# Substitutions in a minibinder against a Poribacteria histidine kinase

The target is a histidine kinase from Poribacteria bacterium, possibly a single domain of it.

Target sequence: MIHTLVRDWMAQELSTAEPQTEIVEAYQLMLTDQIRRLPVVTANRLVGIVTLSDLYRVFDLLSNTEQTLSQKLEQMTVGEVMTPDPVTVAEDATVGEAAQKMLENKISGLPVVDPVGVNLVGIITESDIFRIVAQEWSTRRHGSIQLPRRST

Starting minibinder: SFEEQVEKLFSKLDKLAQVDDEDIKKKAKELKKELKEAKKGGKPNSKIFVIFFLLIFGLFNELMNQQ

Predicted complex (target, then binder):
Amino acid sequence: MIHTLVRDWMAQELSTAEPQTEIVEAYQLMLTDQIRRLPVVTANRLVGIVTLSDLYRVFDLLSNTEQTLSQKLEQMTVGEVMTPDPVTVAEDATVGEAAQKMLENKISGLPVVDPVGVNLVGIITESDIFRIVAQEWSTRRHGSIQLPRRST
Amino acid sequence: SFEEQVEKLFSKLDKLAQVDDEDIKKKAKELKKELKEAKKGGKPNSKIFVIFFLLIFGLFNELMNQQ
């Protein structure tokens, strides 16, 4: 486990957004793909991350407008609500290093970048870490049981 | 069905209108009014439905974070 690389367990078929993506569209994508976070990219360069929790917090920004809440929400973009320049992990880092970054930064998922640190190549989450641990436990106690992989 | 999903949204708003938080109650009543107006124009399209879904679940998230 301490020698397991992020690239071996990361999700590689990614749903992503761009800064100009409407937040309603991003929310729809999260619901459809059953994911709670979207890396935000420009030409495959990672520029941010937006989470389901980020989207749910926009309500308070809308409650003091003259427009209806639905009208204002329809105009908002991912770039307005995302966390820019997110904490990342390299694909050739260990899972232990990814777990440490999650704990230190109090976050549950990390975008994975190439070794240069520019291009998005995956995402790894606490659920992925738990699946690694659960598979190791099952292999030692109950034989080889392949647990289903969770996406982002 | 779509009609069932819209009725679920109204049910959630009714629950939010009952909570012991005056700001959330007020927001829930405002959203209920907006949803009623959207329903009067015919059945809301999928985008409008997603908008209300986001706003209503945002209120639940606000409620859960008030500790």

All structures and binding effects described here are predicted by computer, and none has been measured.

## Around target Phe59, Leu69 and Glu74

Step 1. What happens when the binder changes glutamate 30 to histidine, leucine 31 to arginine and glutamate 62 to methionine? In its second helix, Glu30 grazes target Leu69 and Leu31 rests against target Phe59 and Leu69. In its third, Glu62 lies near the like charge of target Asp60.

Result: The variant scores far below the reference, which is the best design so far and here the starting one. No reliable complex is predicted. Arginine may suit this hydrophobic patch poorly, though any of the substitutions could be responsible.

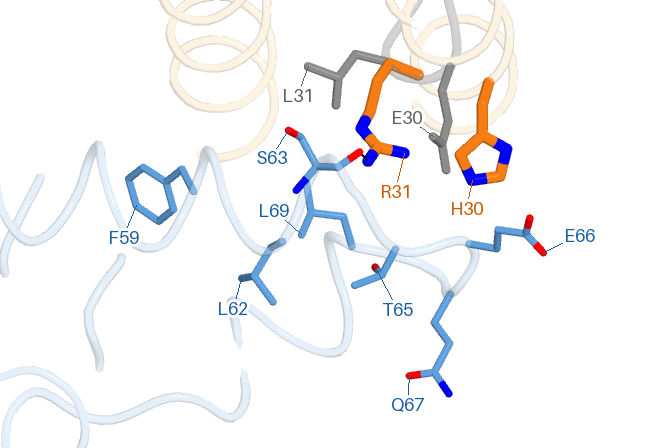
Leucine 31 to arginine and glutamate 30 to histidine near target Phe59 and Leu69, with old side chains gray, new ones orange and target residues blue. Each close-up shows one of several predicted models, with close polar atoms joined by dashes; the text counts only contacts that most of the models share.

Step 2. How does glycine 58 to methionine fare? This glycine, in the binder's third helix, only brushes target Tyr56.

Result: It scores far below the reference, with no dependable placement on the target. The helix probably lies too close here to admit a long side chain.

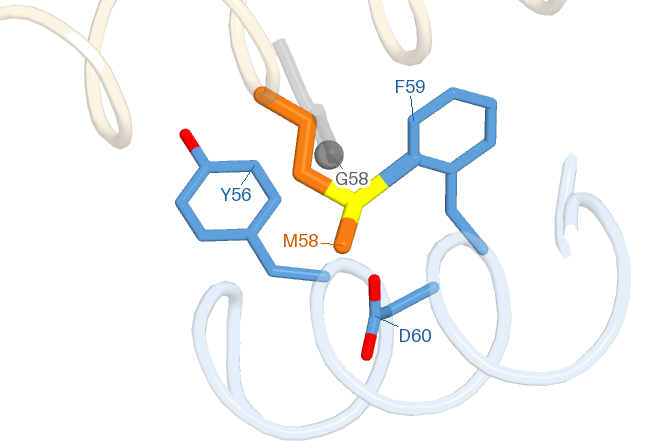
Glycine 58 to methionine near target Tyr56, Phe59 and Asp60.

Step 3. What comes of lysine 47 to proline? Early in the third helix, binder Lys47 forms salt bridges with target Glu22 and Glu74.

Result: The design scores far below the reference, and its binding mode is uncertain. Proline removes a positive charge from an acidic patch and constrains the backbone, and either could matter.

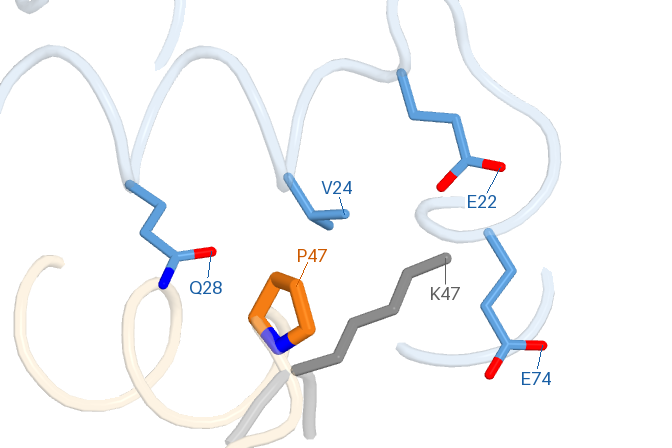
Lysine 47 to proline near target Glu22 and Glu74.

Step 4. What about leucine 31 to aspartate, where the binder's leucine meets target Phe59 and Leu69?

Result: This scores far below the reference and yields no trustworthy complex. Burying a charge against nonpolar groups is costly, which would also fit the arginine in step 1.

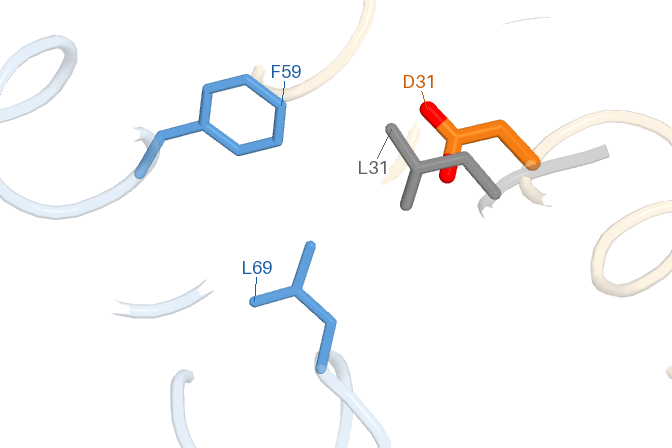
Leucine 31 to aspartate beside target Phe59 and Leu69.

## Along the binder's third helix

Step 5. What does isoleucine 51 to threonine do? Binder Ile51 sits against target Val24, Ser70, Leu73 and Glu74.

Result: The variant scores above the reference and replaces it. Thr51 stays against target Ser70 and Glu74 and gains a hydrogen bond to Glu74, while binder Lys47 loses its salt bridge to that residue. A hydroxyl seems to suit this partly polar site.

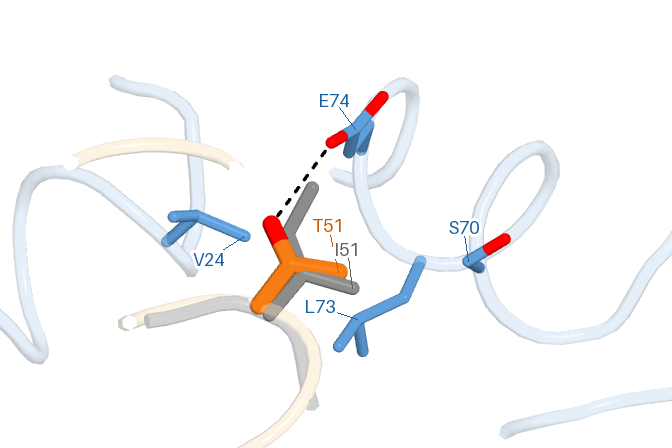
Isoleucine 51 to threonine among target Val24, Ser70, Leu73 and Glu74.

Step 6. How do threonine 51 to isoleucine, phenylalanine 53 to tryptophan and leucine 55 to tyrosine fare together? Binder Thr51 hydrogen-bonds to target Glu74, Phe53 leans on target Tyr27 and Leu31, and binder Leu55 meets target Leu69, Ser70 and Leu73.

Result: The combination scores far below the reference, without a credible pose. The larger rings may crowd the interface just as the threonine's hydroxyl is removed.

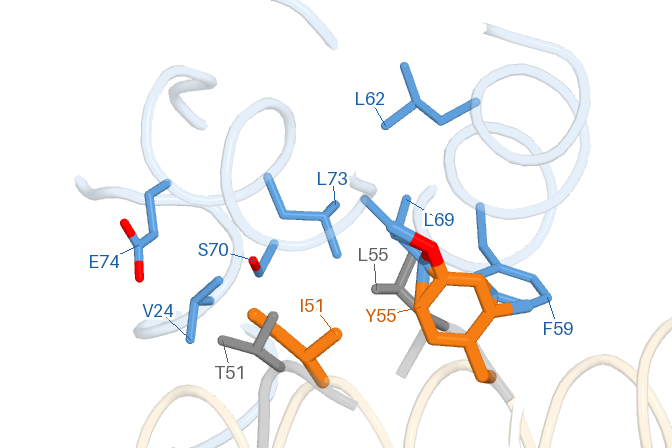
Leucine 55 to tyrosine and threonine 51 to isoleucine near target Leu69, Ser70, Leu73 and Glu74.

Step 7. What follows from phenylalanine 52 to tryptophan, leucine 54 to isoleucine and phenylalanine 57 to asparagine? Binder Phe52 touches target Ser70, and Phe57 touches target Tyr56. Binder Leu54 nestles among target Tyr27, Leu55, Tyr56, Val58 and Leu73.

Result: Together they score far below the reference. Trp52 and Asn57 keep the old partners, and Asn57 adds a hydrogen bond to target Tyr27. Ile54 gains target Val24 but loses Leu55, Tyr56 and Val58, and binder Thr51 loses its hydrogen bond. Poorer filling of the pocket at 54 is a plausible cause.

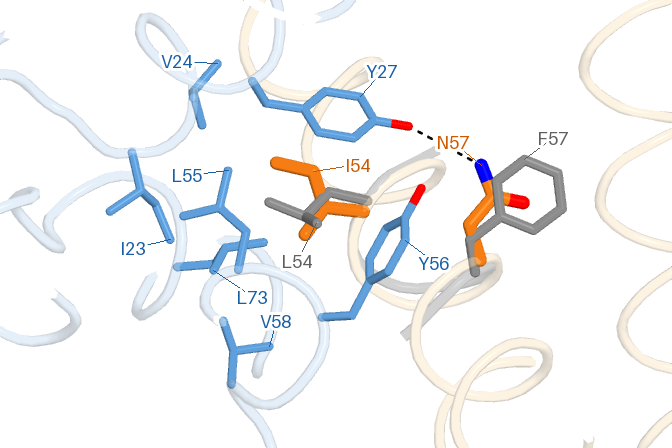
Leucine 54 to isoleucine and phenylalanine 57 to asparagine near target Tyr27, Leu55, Tyr56 and Leu73.

Step 8. What if the binder takes glutamate 34 to glutamine, lysine 47 to isoleucine and leucine 55 to isoleucine? Glu34, in the second helix, touches target Thr68 and hydrogen-bonds to the backbone of Leu69 and Ser70 and to the serine's side chain. Lys47 pairs with target Glu22, and binder Leu55 meets target Leu69, Ser70 and Leu73.

Result: The design scores far below the reference, with no convincing complex. Two interacting charges disappear and a hydrophobic side chain changes shape, so the causes cannot be separated.

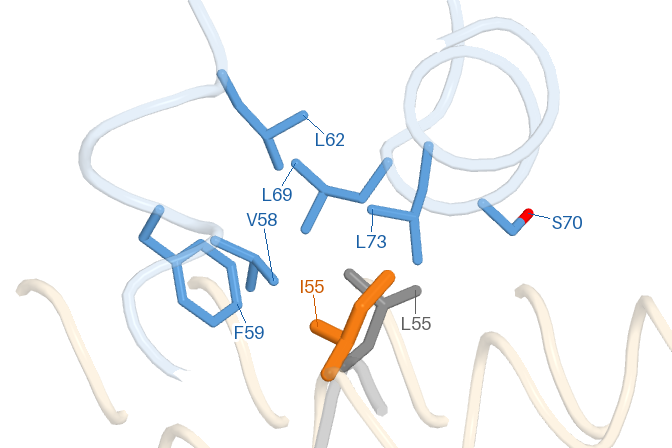
Leucine 55 to isoleucine, laid onto the earlier design's pose, near target Phe59, Leu69 and Leu73.

Step 9. What is the effect of isoleucine 48 to lysine? Binder Ile48 makes only glancing contact with target Glu74.

Result: It scores about level with the reference and is not kept. Lys48 forms a salt bridge with target Glu74, and binder Thr51 reaches target Leu73. Competition from water may leave the ion pair with little net value.

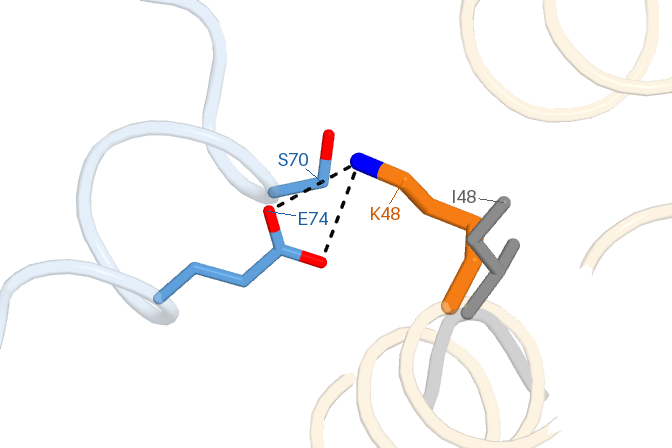
Isoleucine 48 to lysine near target Ser70 and Glu74.

Step 10. And isoleucine 48 to lysine together with valine 50 to tryptophan and asparagine 61 to tyrosine? Binder Ile48 skims target Glu74, Val50 contacts target Val24, Tyr27 and Gln28, and Asn61 touches target Tyr56.

Result: This set scores above the reference, and all three substitutions are carried forward. Lys48 again pairs with target Glu74. Trp50 gives up target Val24 but spreads over Tyr27, Gln28, Leu31 and Thr32. Tyr61 covers target Ser53, Tyr56 and Arg57, hydrogen-bonding to the arginine. Since the lysine alone changes little, the gain probably involves one or both rings covering more surface.

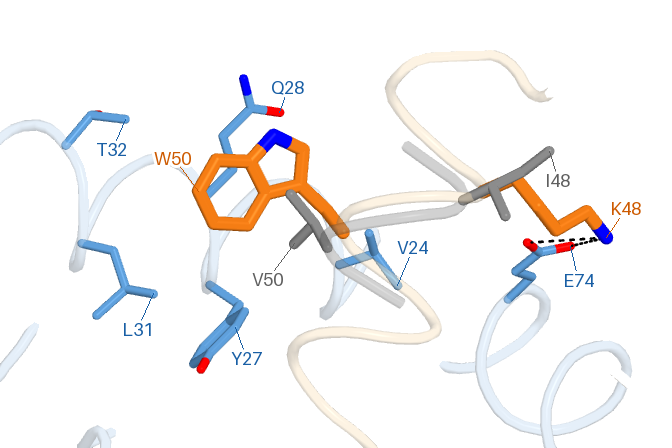
Valine 50 to tryptophan and isoleucine 48 to lysine near target Tyr27, Gln28, Leu31, Thr32 and Glu74.

## The target helix from Leu69 to Glu74 and its neighbors

Step 11. Where do glutamate 34 to tryptophan, leucine 55 to arginine and phenylalanine 57 to tyrosine lead? Binder Glu34 hydrogen-bonds to target Leu69 and Ser70, binder Leu55 lies among target Phe59, Leu69, Ser70 and Leu73, and Phe57 rests on target Tyr56.

Result: The variant scores far below the reference and cannot be placed reliably. Tryptophan cannot accept the glutamate's hydrogen bonds, and arginine brings charge into a largely nonpolar site; both are likely liabilities.

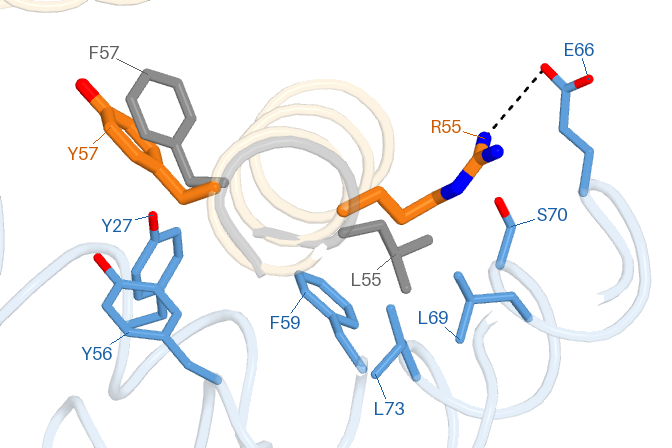
Leucine 55 to arginine and phenylalanine 57 to tyrosine near target Tyr56, Phe59, Leu69 and Leu73.

Step 12. How does the binder respond to glutamate 34 to threonine, lysine 47 to arginine and glutamate 62 to leucine? Glu34 holds target Leu69 and Ser70, Lys47 pairs with target Glu22, and Glu62 grazes target Phe59.

Result: It scores far below the reference. Arg47 keeps the salt bridge and adds a hydrogen bond to the backbone of target Glu74, while Leu62 remains peripheral. Thr34 scarcely reaches target Ser70. The lost bonds at 34 are the likeliest cause, even though binder Glu30 picks up one to the backbone of target Leu69.

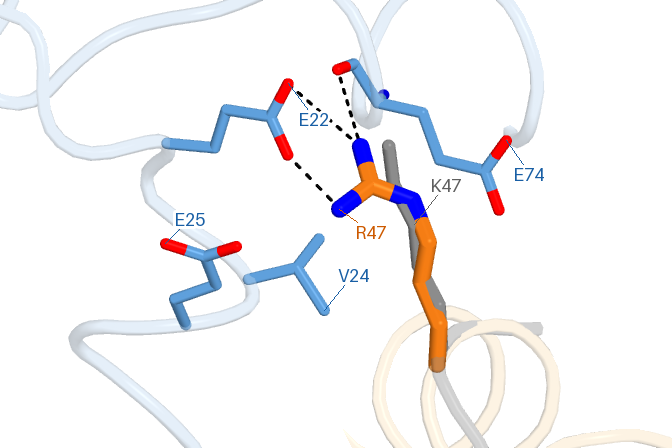
Lysine 47 to arginine near target Glu22 and Glu74.

Step 13. What about glutamate 30 to leucine, glutamate 34 to leucine and threonine 51 to serine? Both binder glutamates touch target Leu69, with Glu34 also hydrogen-bonding there, and Thr51 bonds to target Glu74.

Result: These score far below the reference, leaving the pose unresolved. Serine retains a hydroxyl, whereas leucine at 34 has no polar group, which again casts suspicion on that position without isolating it.

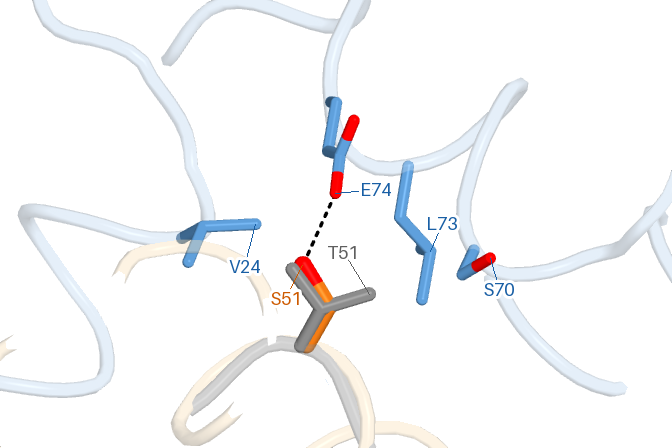
Threonine 51 to serine near target Ser70, Leu73 and Glu74.

Step 14. What does leucine 55 to methionine do alone? The binder's leucine contacts target Phe59, Leu69, Ser70 and Leu73.

Result: The design scores below the reference. Met55 has the same partners, though binder Phe52 leaves target Ser70 and binder Glu62 approaches the like charge of target Asp60. The contacts explain little; leucine's particular shape may simply fit better.

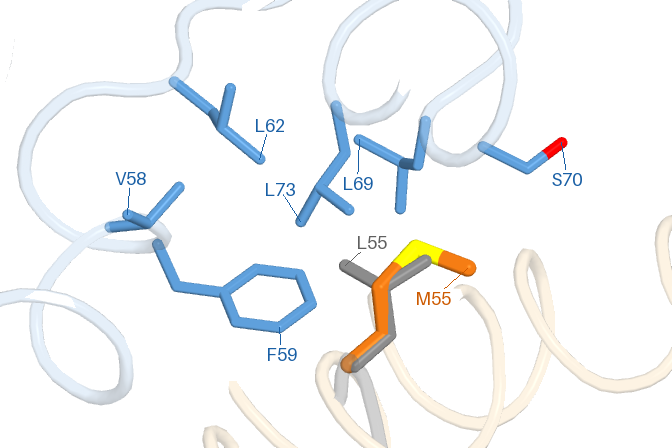
Leucine 55 to methionine among target Phe59, Leu69, Ser70 and Leu73.

Step 15. How do leucine 54 to isoleucine, leucine 55 to phenylalanine and phenylalanine 57 to valine work together? Binder Leu54 meets target Tyr27, Leu55, Tyr56 and Leu73. The neighboring binder leucine faces target Phe59, Leu69, Ser70 and Leu73, and Phe57 touches target Tyr56.

Result: The trio scores far below the reference, and no firm pose emerges. All three remain hydrophobic, so shape probably matters, as may the lower helix propensity of isoleucine and valine.

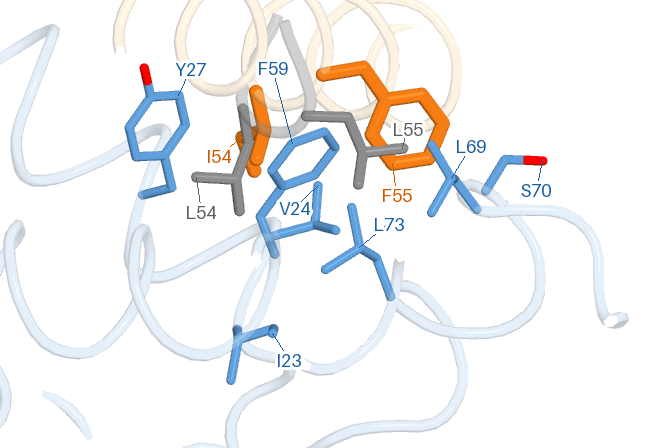
Leucine 55 to phenylalanine and leucine 54 to isoleucine near target Tyr27, Phe59, Leu69 and Leu73.

Step 16. What happens with threonine 51 to isoleucine by itself? Binder Thr51 touches target Ser70 and Leu73 and hydrogen-bonds to Glu74.

Result: This reversal scores below the reference. Ile51 regains target Val24 and binder Lys47 regains its salt bridge to target Glu74, but the threonine's hydrogen bond is gone and binder Lys48 no longer lies against that glutamate. As in step 5, the hydroxyl appears worth more than the extra bulk.

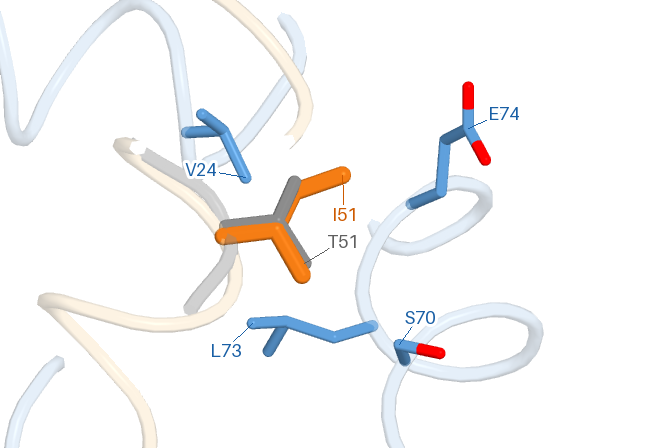
Threonine 51 to isoleucine among target Val24, Ser70, Leu73 and Glu74.

Step 17. What comes of glutamate 30 to glutamine, lysine 47 to glutamate and threonine 51 to glycine? These binder residues respectively touch target Leu69, pair with target Glu22 and bond to target Glu74.

Result: The variant scores far below the reference, with no dependable complex. Glu47 would face acids that repel it, and glycine removes a hydrogen bond while loosening the helix; either could contribute.

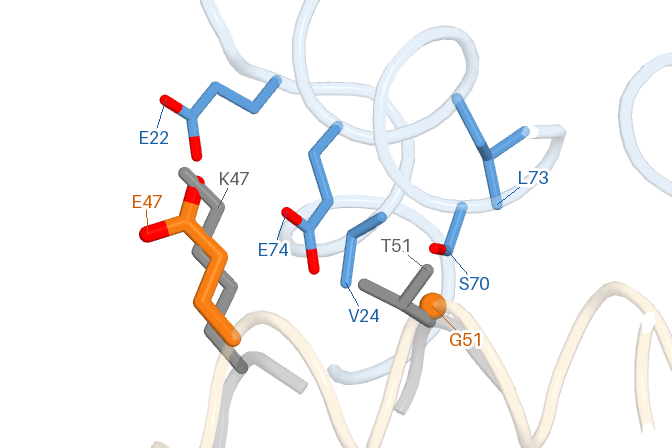
Lysine 47 to glutamate and threonine 51 to glycine, laid onto the earlier design's pose, near target Glu22 and Glu74.

## Around target Tyr27, Gln28 and Tyr56

Step 18. How do glutamate 30 to glutamine, serine 46 to glutamate and glycine 58 to alanine fare? Binder Glu30 rests on target Leu69, Ser46 just reaches target Gln28, and Gly58 skims target Tyr56 and Phe59.

Result: The design scores above the reference and takes its place. Gln30 stays on target Leu69, Glu46 hydrogen-bonds to target Gln28, and Ala58 settles against target Tyr56 and Phe59. A methyl group may fill a gap too small for methionine and steady the helix, but no substitution can be credited individually.

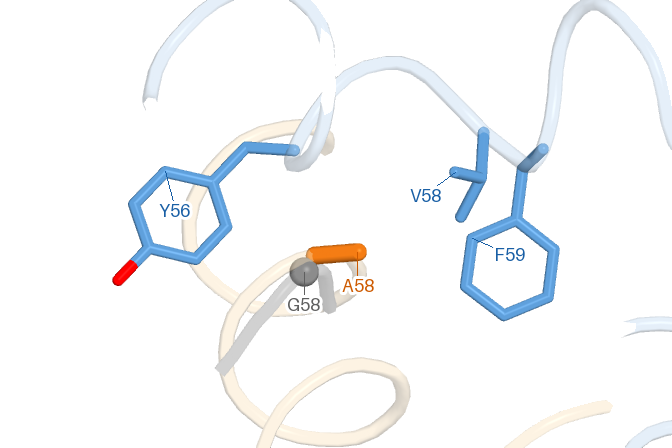
Glycine 58 to alanine beside target Tyr56 and Phe59.

Step 19. What does phenylalanine 57 to aspartate change? The binder's ring lies against target Tyr56.

Result: It scores about even with the reference and is not adopted. Asp57 still touches target Tyr56 and adds a hydrogen bond to Tyr27, perhaps offsetting the lost ring. This tolerance suggests that position 57 is not the main problem in steps 7, 11 and 15.

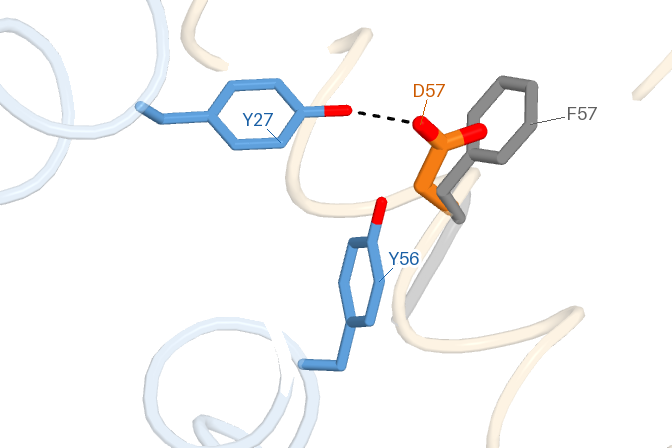
Phenylalanine 57 to aspartate near target Tyr27 and Tyr56.

## What the predictions favor

The best design comes from step 18. It scores far above the start and has a confidently predicted interface, with Gln30, Glu46, Lys48, Trp50, Thr51, Ala58 and Tyr61 as its new residues.

Final sequence: SFEEQVEKLFSKLDKLAQVDDEDIKKKAKQLKKELKEAKKGGKPNEKKFWTFFLLIFALFYELMNQQ

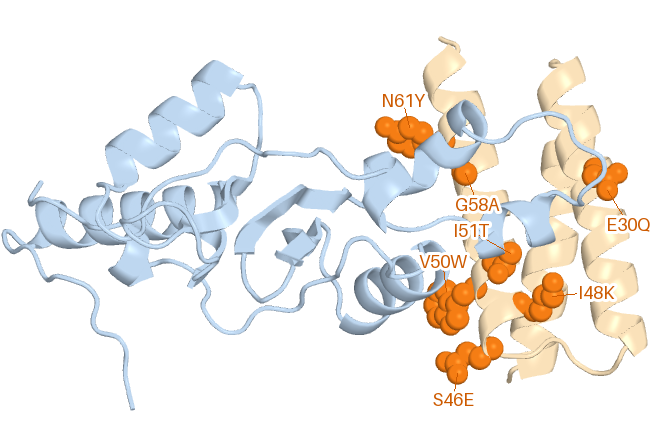
The whole final complex, with the target pale blue, the binder pale orange and side chains that differ from the start as orange spheres.

The predictions favor a hydrophobic center of well-matched shape. Binder Leu54 and Leu55 fill the surface formed by target Tyr27, Tyr56, Phe59, Leu69 and Leu73, with binder Leu31 alongside on target Leu69. Binder position 58 appears to need a small side chain such as alanine.

Around that center, they favor specific polar partners: binder Thr51 for target Glu74, Lys47 for target Glu22, and Glu34 for the helix start at target Leu69 and Ser70. Farther out, they accommodate large rings at binder 50 and 61 and a glutamate at 46. The evidence for binder positions 34, 46, 50, 54 and 61 comes only from combined substitutions. Binder positions 48 and 57 look more forgiving.

The changes to avoid, by these predictions, are charge at binder 31, a long side chain at 58, proline at 47, reshaping the central leucines, and removing the hydrogen-bonding groups at 34 and 51.